Side-chain replacements in a nanobody against a carrier domain-containing protein

The target is a carrier domain-containing protein from Alphaproteobacteria.

Target sequence: MSDKASIVQFLIAALEKKRGPVPGADAVEQERYRYLDGGHVDSFALLHFIMEIEAEYGITLTAEDTQSDEFRWIGGLAGLIAGKLG

Starting nanobody, numbered sequentially along the chain: QVQLQESGGGLVQPGGSLRLSCAASGLTYRHYVMSWYRQAPGKERELVATTLNTIGLAQYADSVKGRFTISRDNAKNTVSLQMNSLKPEDTAVYYCNLSAVLRGLEYDYWGQGTQVTVSS

A model of the two together, with the target as the first chain:
């Protein structure tokens, strides 16, 4: 479960657990969702999201990662995670 | 052990300003949320403002939006709350909180609180 498509599905599931449905008619549209833009993000939910990712994939998300534009949308974050795996 | 030390409380007239600070020591977490809560006499403790340490996001209670600003000083592991246009309703003990997650468990650390009184 480490290819980008499976990472996208994990991220969608994790976000939906905390925030309700990820918008988009299919995974391609859902990957474009910028879950951090708009100012409605709960900081506690985001902390848990980061920790779930680190635990699931055995990776470390650094300040450089979390401040990147890639981190701010589902497809970009999946790419970051995939890149750390290898 | 994480320890939190608040400062900056006091007595101020309505319309005035105060700046609270919270210094964290003993930090070992990569990711954590720092927050300000307040509790007025006879009321439940309420969340005022939050920020996640590695992302420049801030969230505010509706009652303080536009008047309060949370900020971080990366060099000192300090979070501050700038409180402008203070109202009598802002009178409360203000508490600093640090929340972290380790191995699926939540950990909360609390400061001692600092009194803010807004009165003529």
């Amino acid at each position: 479960m480490s290819d980008k498509a499976s990472i996208v599905q994990f991220l969608i599931a994790a976000l939906e657990k905390k925030r309700g449905p990820v918008p988009g008619a299919d995974a391609v549209e859902q990957e474009r969702y910028r879950y951090l833009d708009g100012g409605h993000v709960d900081s506690f939910a985001l902390l848990h999201f980061i920790m779930e990712i680190e635990a699931e994939y055995g990776i470390t998300l650094t300040a450089e990662d979390t401040q990147s534009d890639e981190f701010r949308w589902i497809g970009g974050l999946a790419g970051l995670i995939a890149g750390k795996l290898g | 052990q994480v320890q939190l030390q608040e400062s900056g409380g006091g007595l101020v007239q309505p319309g005035g300003s105060l700046r609270l600070s919270c210094a964290a020591s003993g930090l070992t977490y990569r990711h954590y949320v720092m927050s300000w809560y307040r509790q007025a006499p006879g009321k439940e403790r309420e969340l005022v403002a939050t920020t996640l340490n590695t992302i420049g996001l801030a969230q505010y209670a509706d009652s303080v939006k536009g008047r309060f600003t949370i900020s971080r000083d990366n060099a000192k592991n300090t979070v501050s709350l700038q409180m402008n246009s203070l109202k009598p309703e802002d009178t409360a003990v203000y508490y600093c909180n640090l929340s972290a997650v380790l191995r699926g468990l939540e950990y909360d650390y609390w400061g001692q609180g600092t009194q803010v009184t807004v009165s003529s």

All structures and changes in binding described here are computed predictions, not measurements.

The first design changes the binder's glutamine 59 to tyrosine and serine 99 to tyrosine. Gln59, in CDR2, hydrogen-bonds to target Val41 and Ser43 and touches Asp42, while Ser99, in CDR3, rests against target Phe44. The variant shows reduced predicted binding and is set aside. The binder sits differently, with Tyr59 against target Ser43 and Phe44, and Tyr99 against His48 and Met51. The added bulk may not fit the original arrangement, but neither replacement can be blamed alone.

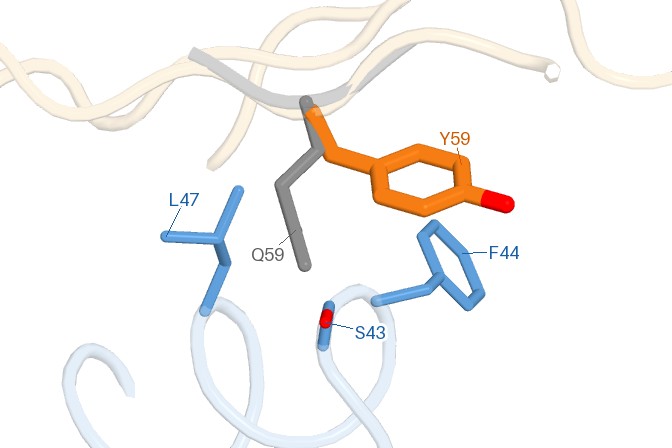
Glutamine 59 to tyrosine near target Ser43, Phe44 and Leu47, with the old binder laid onto the new pose (old side chain gray, new one orange, target residues blue). Here and below, any dashes link polar atoms that lie close in one sampled model; the text goes by what most predictions agree on, which may be fewer bonds.

Again from the starting sequence, we change valine 101 to tyrosine in CDR3. The valine lies against target Leu47, His48 and Met51. With tyrosine installed, the nanobody is predicted to be an inferior binder. The ring keeps target His48 and Met51 but loses Leu47, and hydrogen bonds from CDR2 to target Thr66 and Ser43 disappear. Accommodating it here seems to disturb another loop.

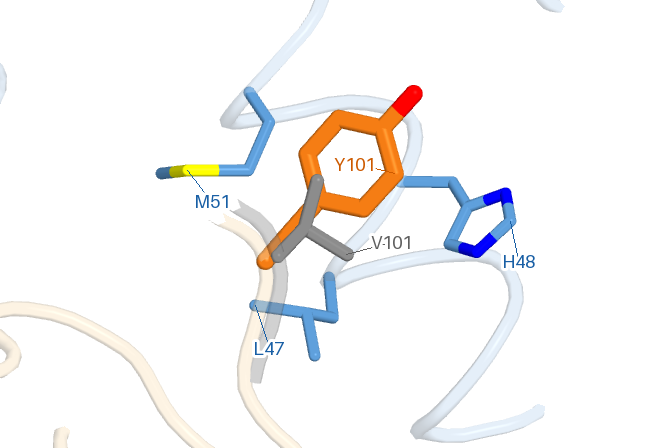
Valine 101 to tyrosine, with target Leu47, His48 and Met51.

Next comes leucine 52 to serine in CDR2, where the leucine contacts the target's helical Leu46 and Leu47. Predicted binding goes down. Serine only grazes target Leu47, and the binder adopts another orientation. A small polar side chain probably leaves this hydrophobic surface poorly covered.

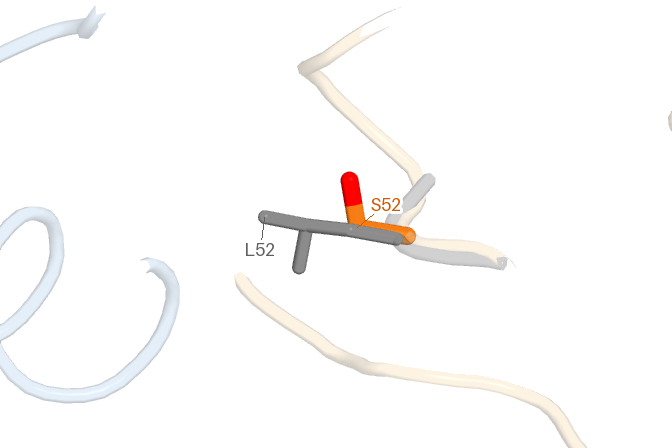
Leucine 52 to serine, with the old binder laid onto the new pose and no target residue near enough to draw.

Now we change leucine 52 to phenylalanine, facing the same target leucines. This variant should bind more tightly than the starting nanobody, and it becomes the best design so far. Phe52 keeps both leucines, adds target Ile50 and Ser43, and hydrogen-bonds to Ser43 through its backbone. Binder Leu57 also settles against target Asp42, Ser43 and Leu46. The broad ring probably fills the surface better, outweighing lost hydrogen bonds to target Glu54 and Thr66.

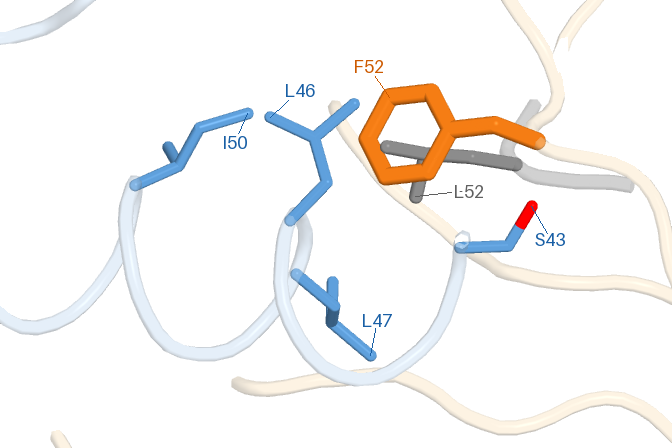
Leucine 52 to phenylalanine, with target Ser43, Leu46, Leu47 and Ile50.

From there, we try phenylalanine 52 to proline with isoleucine 55 to glutamate. Phe52 covers the patch around target Leu46, and Ile55, also in CDR2, touches target Thr66 and Phe71. The variant shows sharply reduced predicted binding. No reliable placement emerges, so there are no new contacts to read. Proline removes the ring and the backbone NH, and glutamate puts charge at a nonpolar contact; either could be responsible.

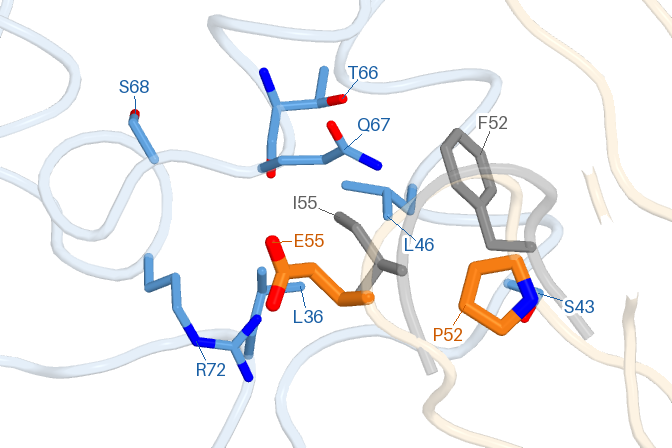
Phenylalanine 52 to proline and isoleucine 55 to glutamate, laid onto the earlier pose near target Ser43, Leu46, Thr66 and Gln67.

In CDR1, we change histidine 31 to tyrosine. The histidine touches target Ile50 and hydrogen-bonds to the backbone of Leu61. With tyrosine installed, the nanobody is expected to be a roughly equivalent binder, and His31 stays. Tyr31 preserves those interactions and reaches target Met51, Thr62 and Thr66, while binder Arg30 leaves target Thr60. Extra contacts need not bring a net gain.

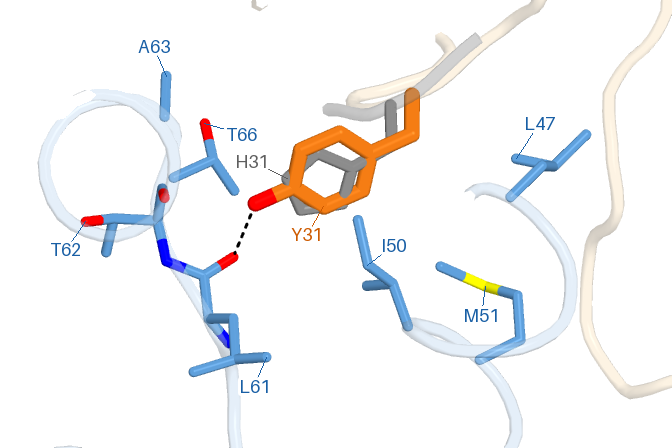
Histidine 31 to tyrosine, with target Ile50, Met51, Leu61, Thr62 and Thr66.

We return to valine 101 to tyrosine, now with Phe52 present. Here the valine touches target Leu47 and Met51. Predicted binding goes up, and this becomes the best design so far. Tyr101 spans target Leu47, His48 and Met51, although binder Glu106 loses its hydrogen bond to His48. Phe52 is the only difference from the earlier attempt, and it may seat the binder so that the tyrosine fits. A replacement's value depends on its background.

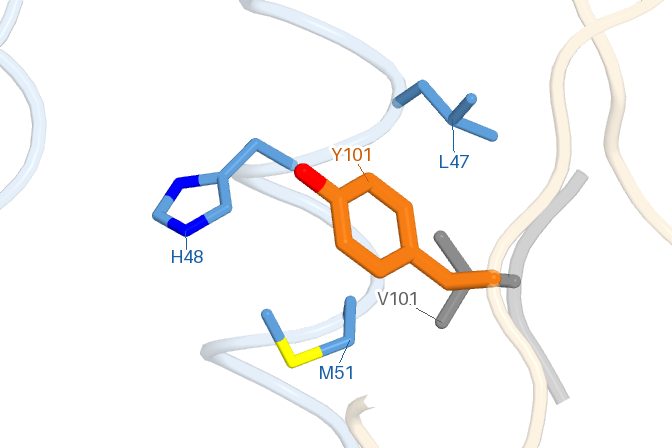
Valine 101 to tyrosine in the Phe52 background, with target Leu47, His48 and Met51.

The next replacement is phenylalanine 52 to isoleucine, at the contact with target Leu46, Leu47 and Ile50. The variant should bind far less tightly than the best design so far. Isoleucine keeps the leucines but loses target Ile50 and the backbone hydrogen bond to Ser43, and binder Thr54 lets go of target Ala63, Thr66 and Gln67. Hydrophobicity alone appears insufficient; reach and shape probably matter too.

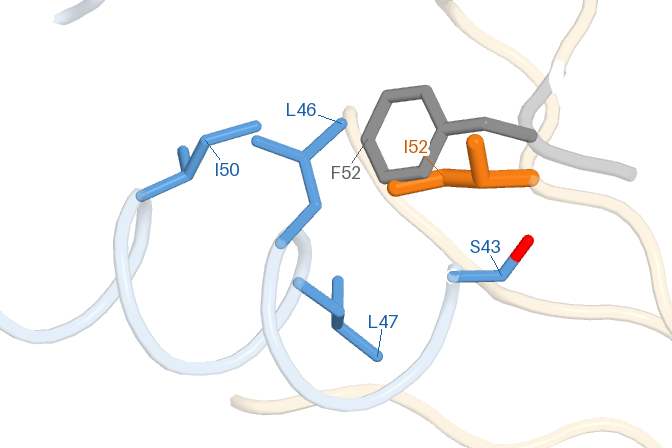
Phenylalanine 52 to isoleucine, with target Ser43, Leu46, Leu47 and Ile50.

We then combine arginine 30 to lysine with histidine 31 to glycine. These CDR1 residues touch target Thr60, and Ile50 and Leu61, respectively. The variant shows greatly reduced predicted binding. Its position on the target is uncertain. Glycine removes a side chain and may loosen the loop, but its effect cannot be separated from the lysine's.

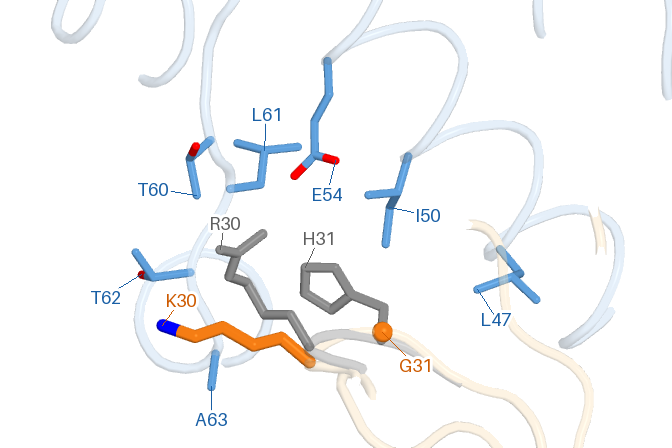
Arginine 30 to lysine and histidine 31 to glycine, laid onto the earlier pose near target Ile50, Thr60 and Leu61.

Consider tyrosine 101 to lysine, where the ring lies across target Leu47, His48 and Met51. With lysine installed, the nanobody is predicted to be a poorer binder. Lysine touches the same residues, but binder Leu57 loses its backbone hydrogen bond to target Ser43. A flexible, charged chain likely suits this mostly nonpolar surface less than a ring does.

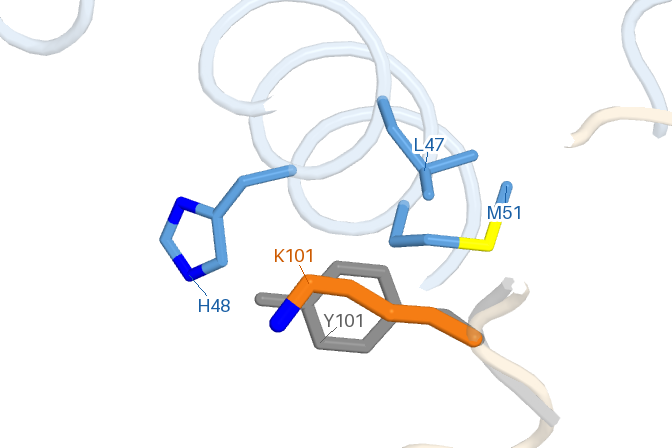
Tyrosine 101 to lysine, with target Leu47, His48 and Met51.

Another design pairs histidine 31 to tryptophan with phenylalanine 52 to tyrosine. Both original residues touch target Ile50, with His31 also bonded to Leu61 and Phe52 to Ser43. Predicted binding falls steeply. Trp31 spreads over target Leu47, Ile50, Met51 and Glu54, Tyr52 loses Ile50, and neither keeps its predecessor's hydrogen bond. The binder shifts, pulling its Val33 off target Phe44 and Leu47. Together the larger rings may crowd the site.

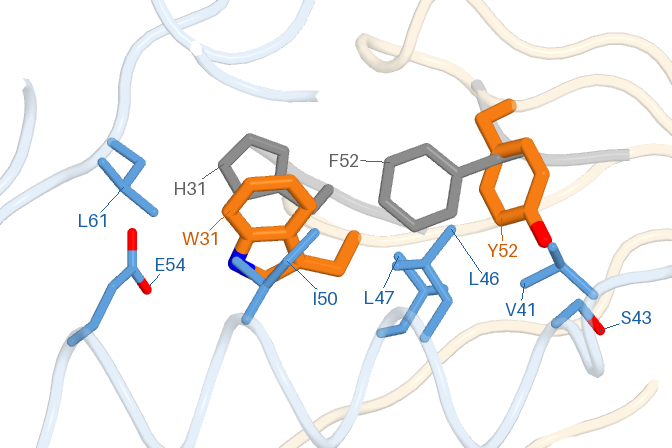
Histidine 31 to tryptophan and phenylalanine 52 to tyrosine, with target Ser43, Leu46, Leu47, Ile50 and Glu54.

We next change histidine 31 to arginine, again beside target Ile50 and the Leu61 backbone. This variant should bind much more weakly than the best design so far. The prediction gives no dependable arrangement, so contacts cannot explain the result. Since tyrosine is tolerated, the site may prefer a moderate-sized polar ring to a long charged chain.

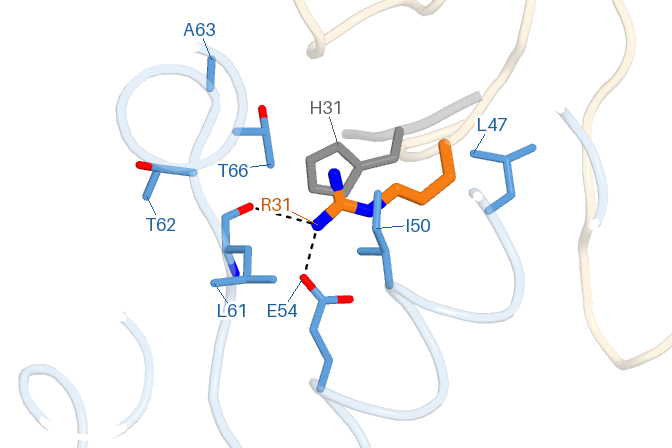
Histidine 31 to arginine, with target Ile50, Glu54 and Leu61.

Now phenylalanine 52 to leucine accompanies tyrosine 101 to aspartate. Between them, the rings cover target Leu46, Leu47, His48, Ile50 and Met51. The variant shows much weaker predicted binding. Leu52 keeps only the target's leucines and Asp101 only Met51, while binder Leu57 loses its hold on target Ser43 and Leu46. Reduced coverage of the helix is the likely cause, and both replacements may contribute.

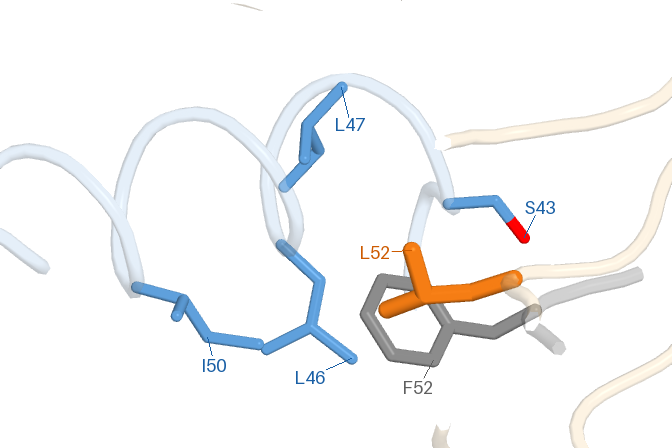
Phenylalanine 52 to leucine, with target Ser43, Leu46, Leu47 and Ile50.

We try threonine 54 to leucine with serine 99 to aspartate. Thr54, in CDR2, touches target Ala63 and hydrogen-bonds to Thr66 and Gln67; Ser99 touches target Phe44. With both installed, the nanobody is expected to bind about equally well, and neither is kept. Leu54 rests on target Gln67 without the hydrogen bonds, and Asp99 still meets Phe44. New interactions of binder His31 with target Thr66, and binder Gln59 with target Ser43, may compensate.

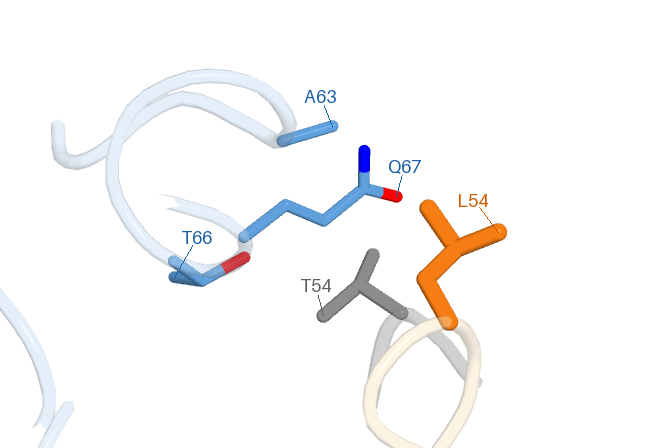
Threonine 54 to leucine, with target Ala63, Thr66 and Gln67.

Next is phenylalanine 52 to threonine, at the patch of target Leu46, Leu47 and Ile50. Predicted binding drops sharply. Threonine reaches only target Leu47, and the binder reorients. As with serine, a short polar residue seems unable to anchor the loop.

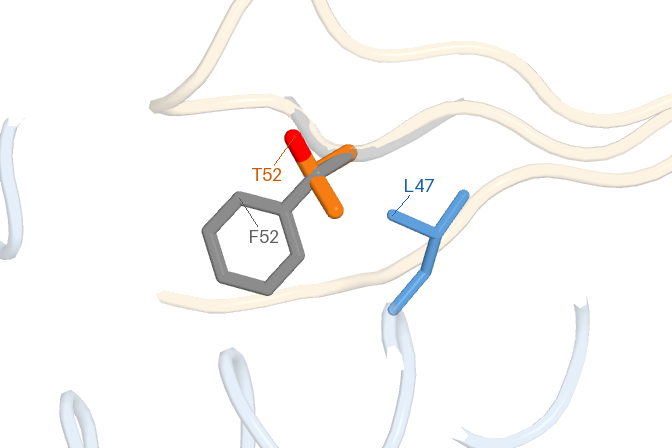
Phenylalanine 52 to threonine beside target Leu47, with the old binder laid onto the new pose.

Nearby in CDR2, we change leucine 57 to serine. The leucine lies against target Leu46, and its backbone hydrogen-bonds to target Ser43. The variant should bind far less tightly than the best design so far. Ser57 merely brushes target Ser43, and binder Thr54 and Ile55 lose interactions with target Gln67 and Thr66, respectively. Leucine's packing probably holds the loop in place, so even a backbone bond can depend on a side chain.

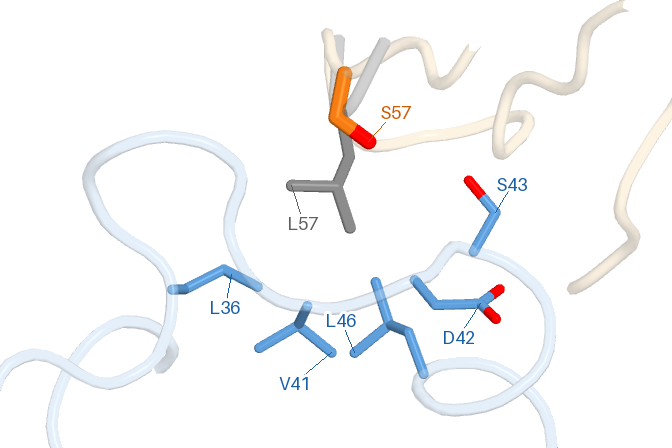
Leucine 57 to serine, with target Asp42, Ser43 and Leu46.

We now combine alanine 58 to threonine with serine 99 to leucine. Ala58, in CDR2, has no consistent target contact, and Ser99 touches target Phe44. The variant shows improved predicted binding and becomes the best design so far. Leu99 contacts target Phe44 and Leu47, while Thr58 only skims Ser43, which gains packing from binder Leu57 and a hydrogen bond from binder Gln59. Better hydrophobic filling is plausible, as is an adjustment of CDR2; neither replacement is tested alone.

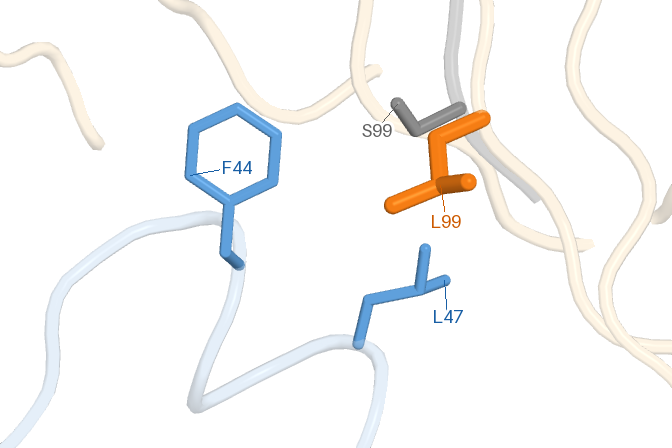
Serine 99 to leucine, with target Phe44 and Leu47.

In CDR1, we change serine 35 to tyrosine. The serine makes only a glancing contact with target Phe44. With tyrosine installed, the nanobody is predicted to be a far inferior binder. Tyr35 hydrogen-bonds to target Ser43, but binder Val33, Thr50 and framework Leu47 all lose target Phe44. The ring probably intrudes on the space Phe44 needs, a cost that new polar interactions do not repay.

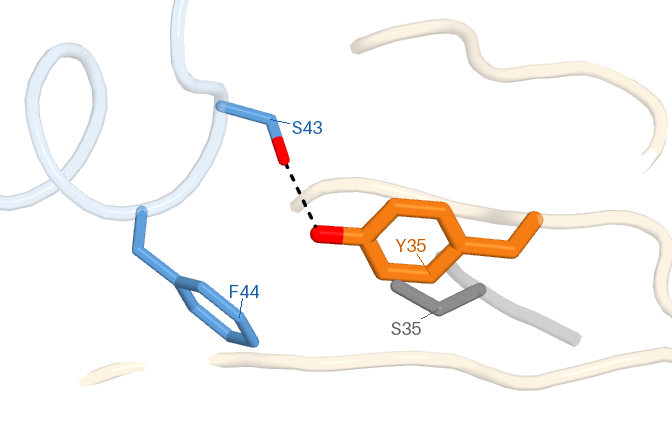
Serine 35 to tyrosine, with target Ser43 and Phe44.

The best design overall carries leucine 52 to phenylalanine, alanine 58 to threonine, serine 99 to leucine and valine 101 to tyrosine. It is predicted to bind far better than the starting nanobody, with a confidently modelled interface.

Final sequence: QVQLQESGGGLVQPGGSLRLSCAASGLTYRHYVMSWYRQAPGKERELVATTFNTIGLTQYADSVKGRFTISRDNAKNTVSLQMNSLKPEDTAVYYCNLLAYLRGLEYDYWGQGTQVTVSS

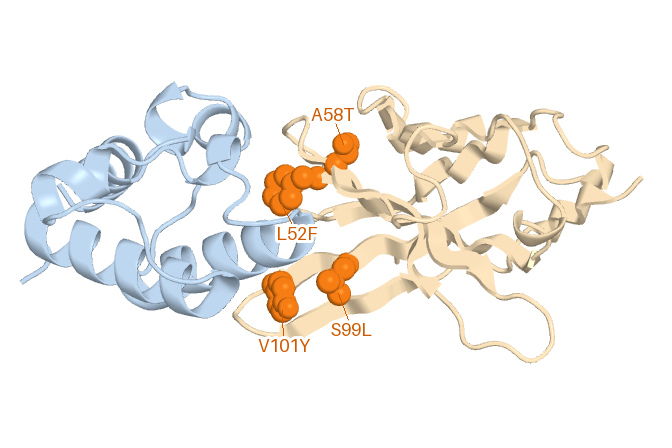
The whole final complex, with the target pale blue, the binder pale orange and the side chains that differ from the start as orange spheres.

The predictions favor a binder that covers the hydrophobic face of the target's helix from Ser43 to Met51. They favor phenylalanine at binder position 52 against target Leu46, Leu47 and Ile50, and leucine at 57 against Leu46. With Phe52 present, tyrosine at 101 suits target Leu47, His48 and Met51. Leucine at 99, supported only together with Thr58, joins binder Val33, Leu47 and Thr50 around target Phe44. Hydrogen bonds border this core: binder Gln59 and the Leu57 backbone meet target Ser43, and histidine or tyrosine at 31 meets the target's Leu61 backbone.

The predictions disfavor small polar residues at binder positions 52 and 57, isoleucine at 52, a long positive side chain at 31 or 101, and a bulky ring at 35. Throughout, they reward side chains that fit the target without dislodging the binder's other contacts.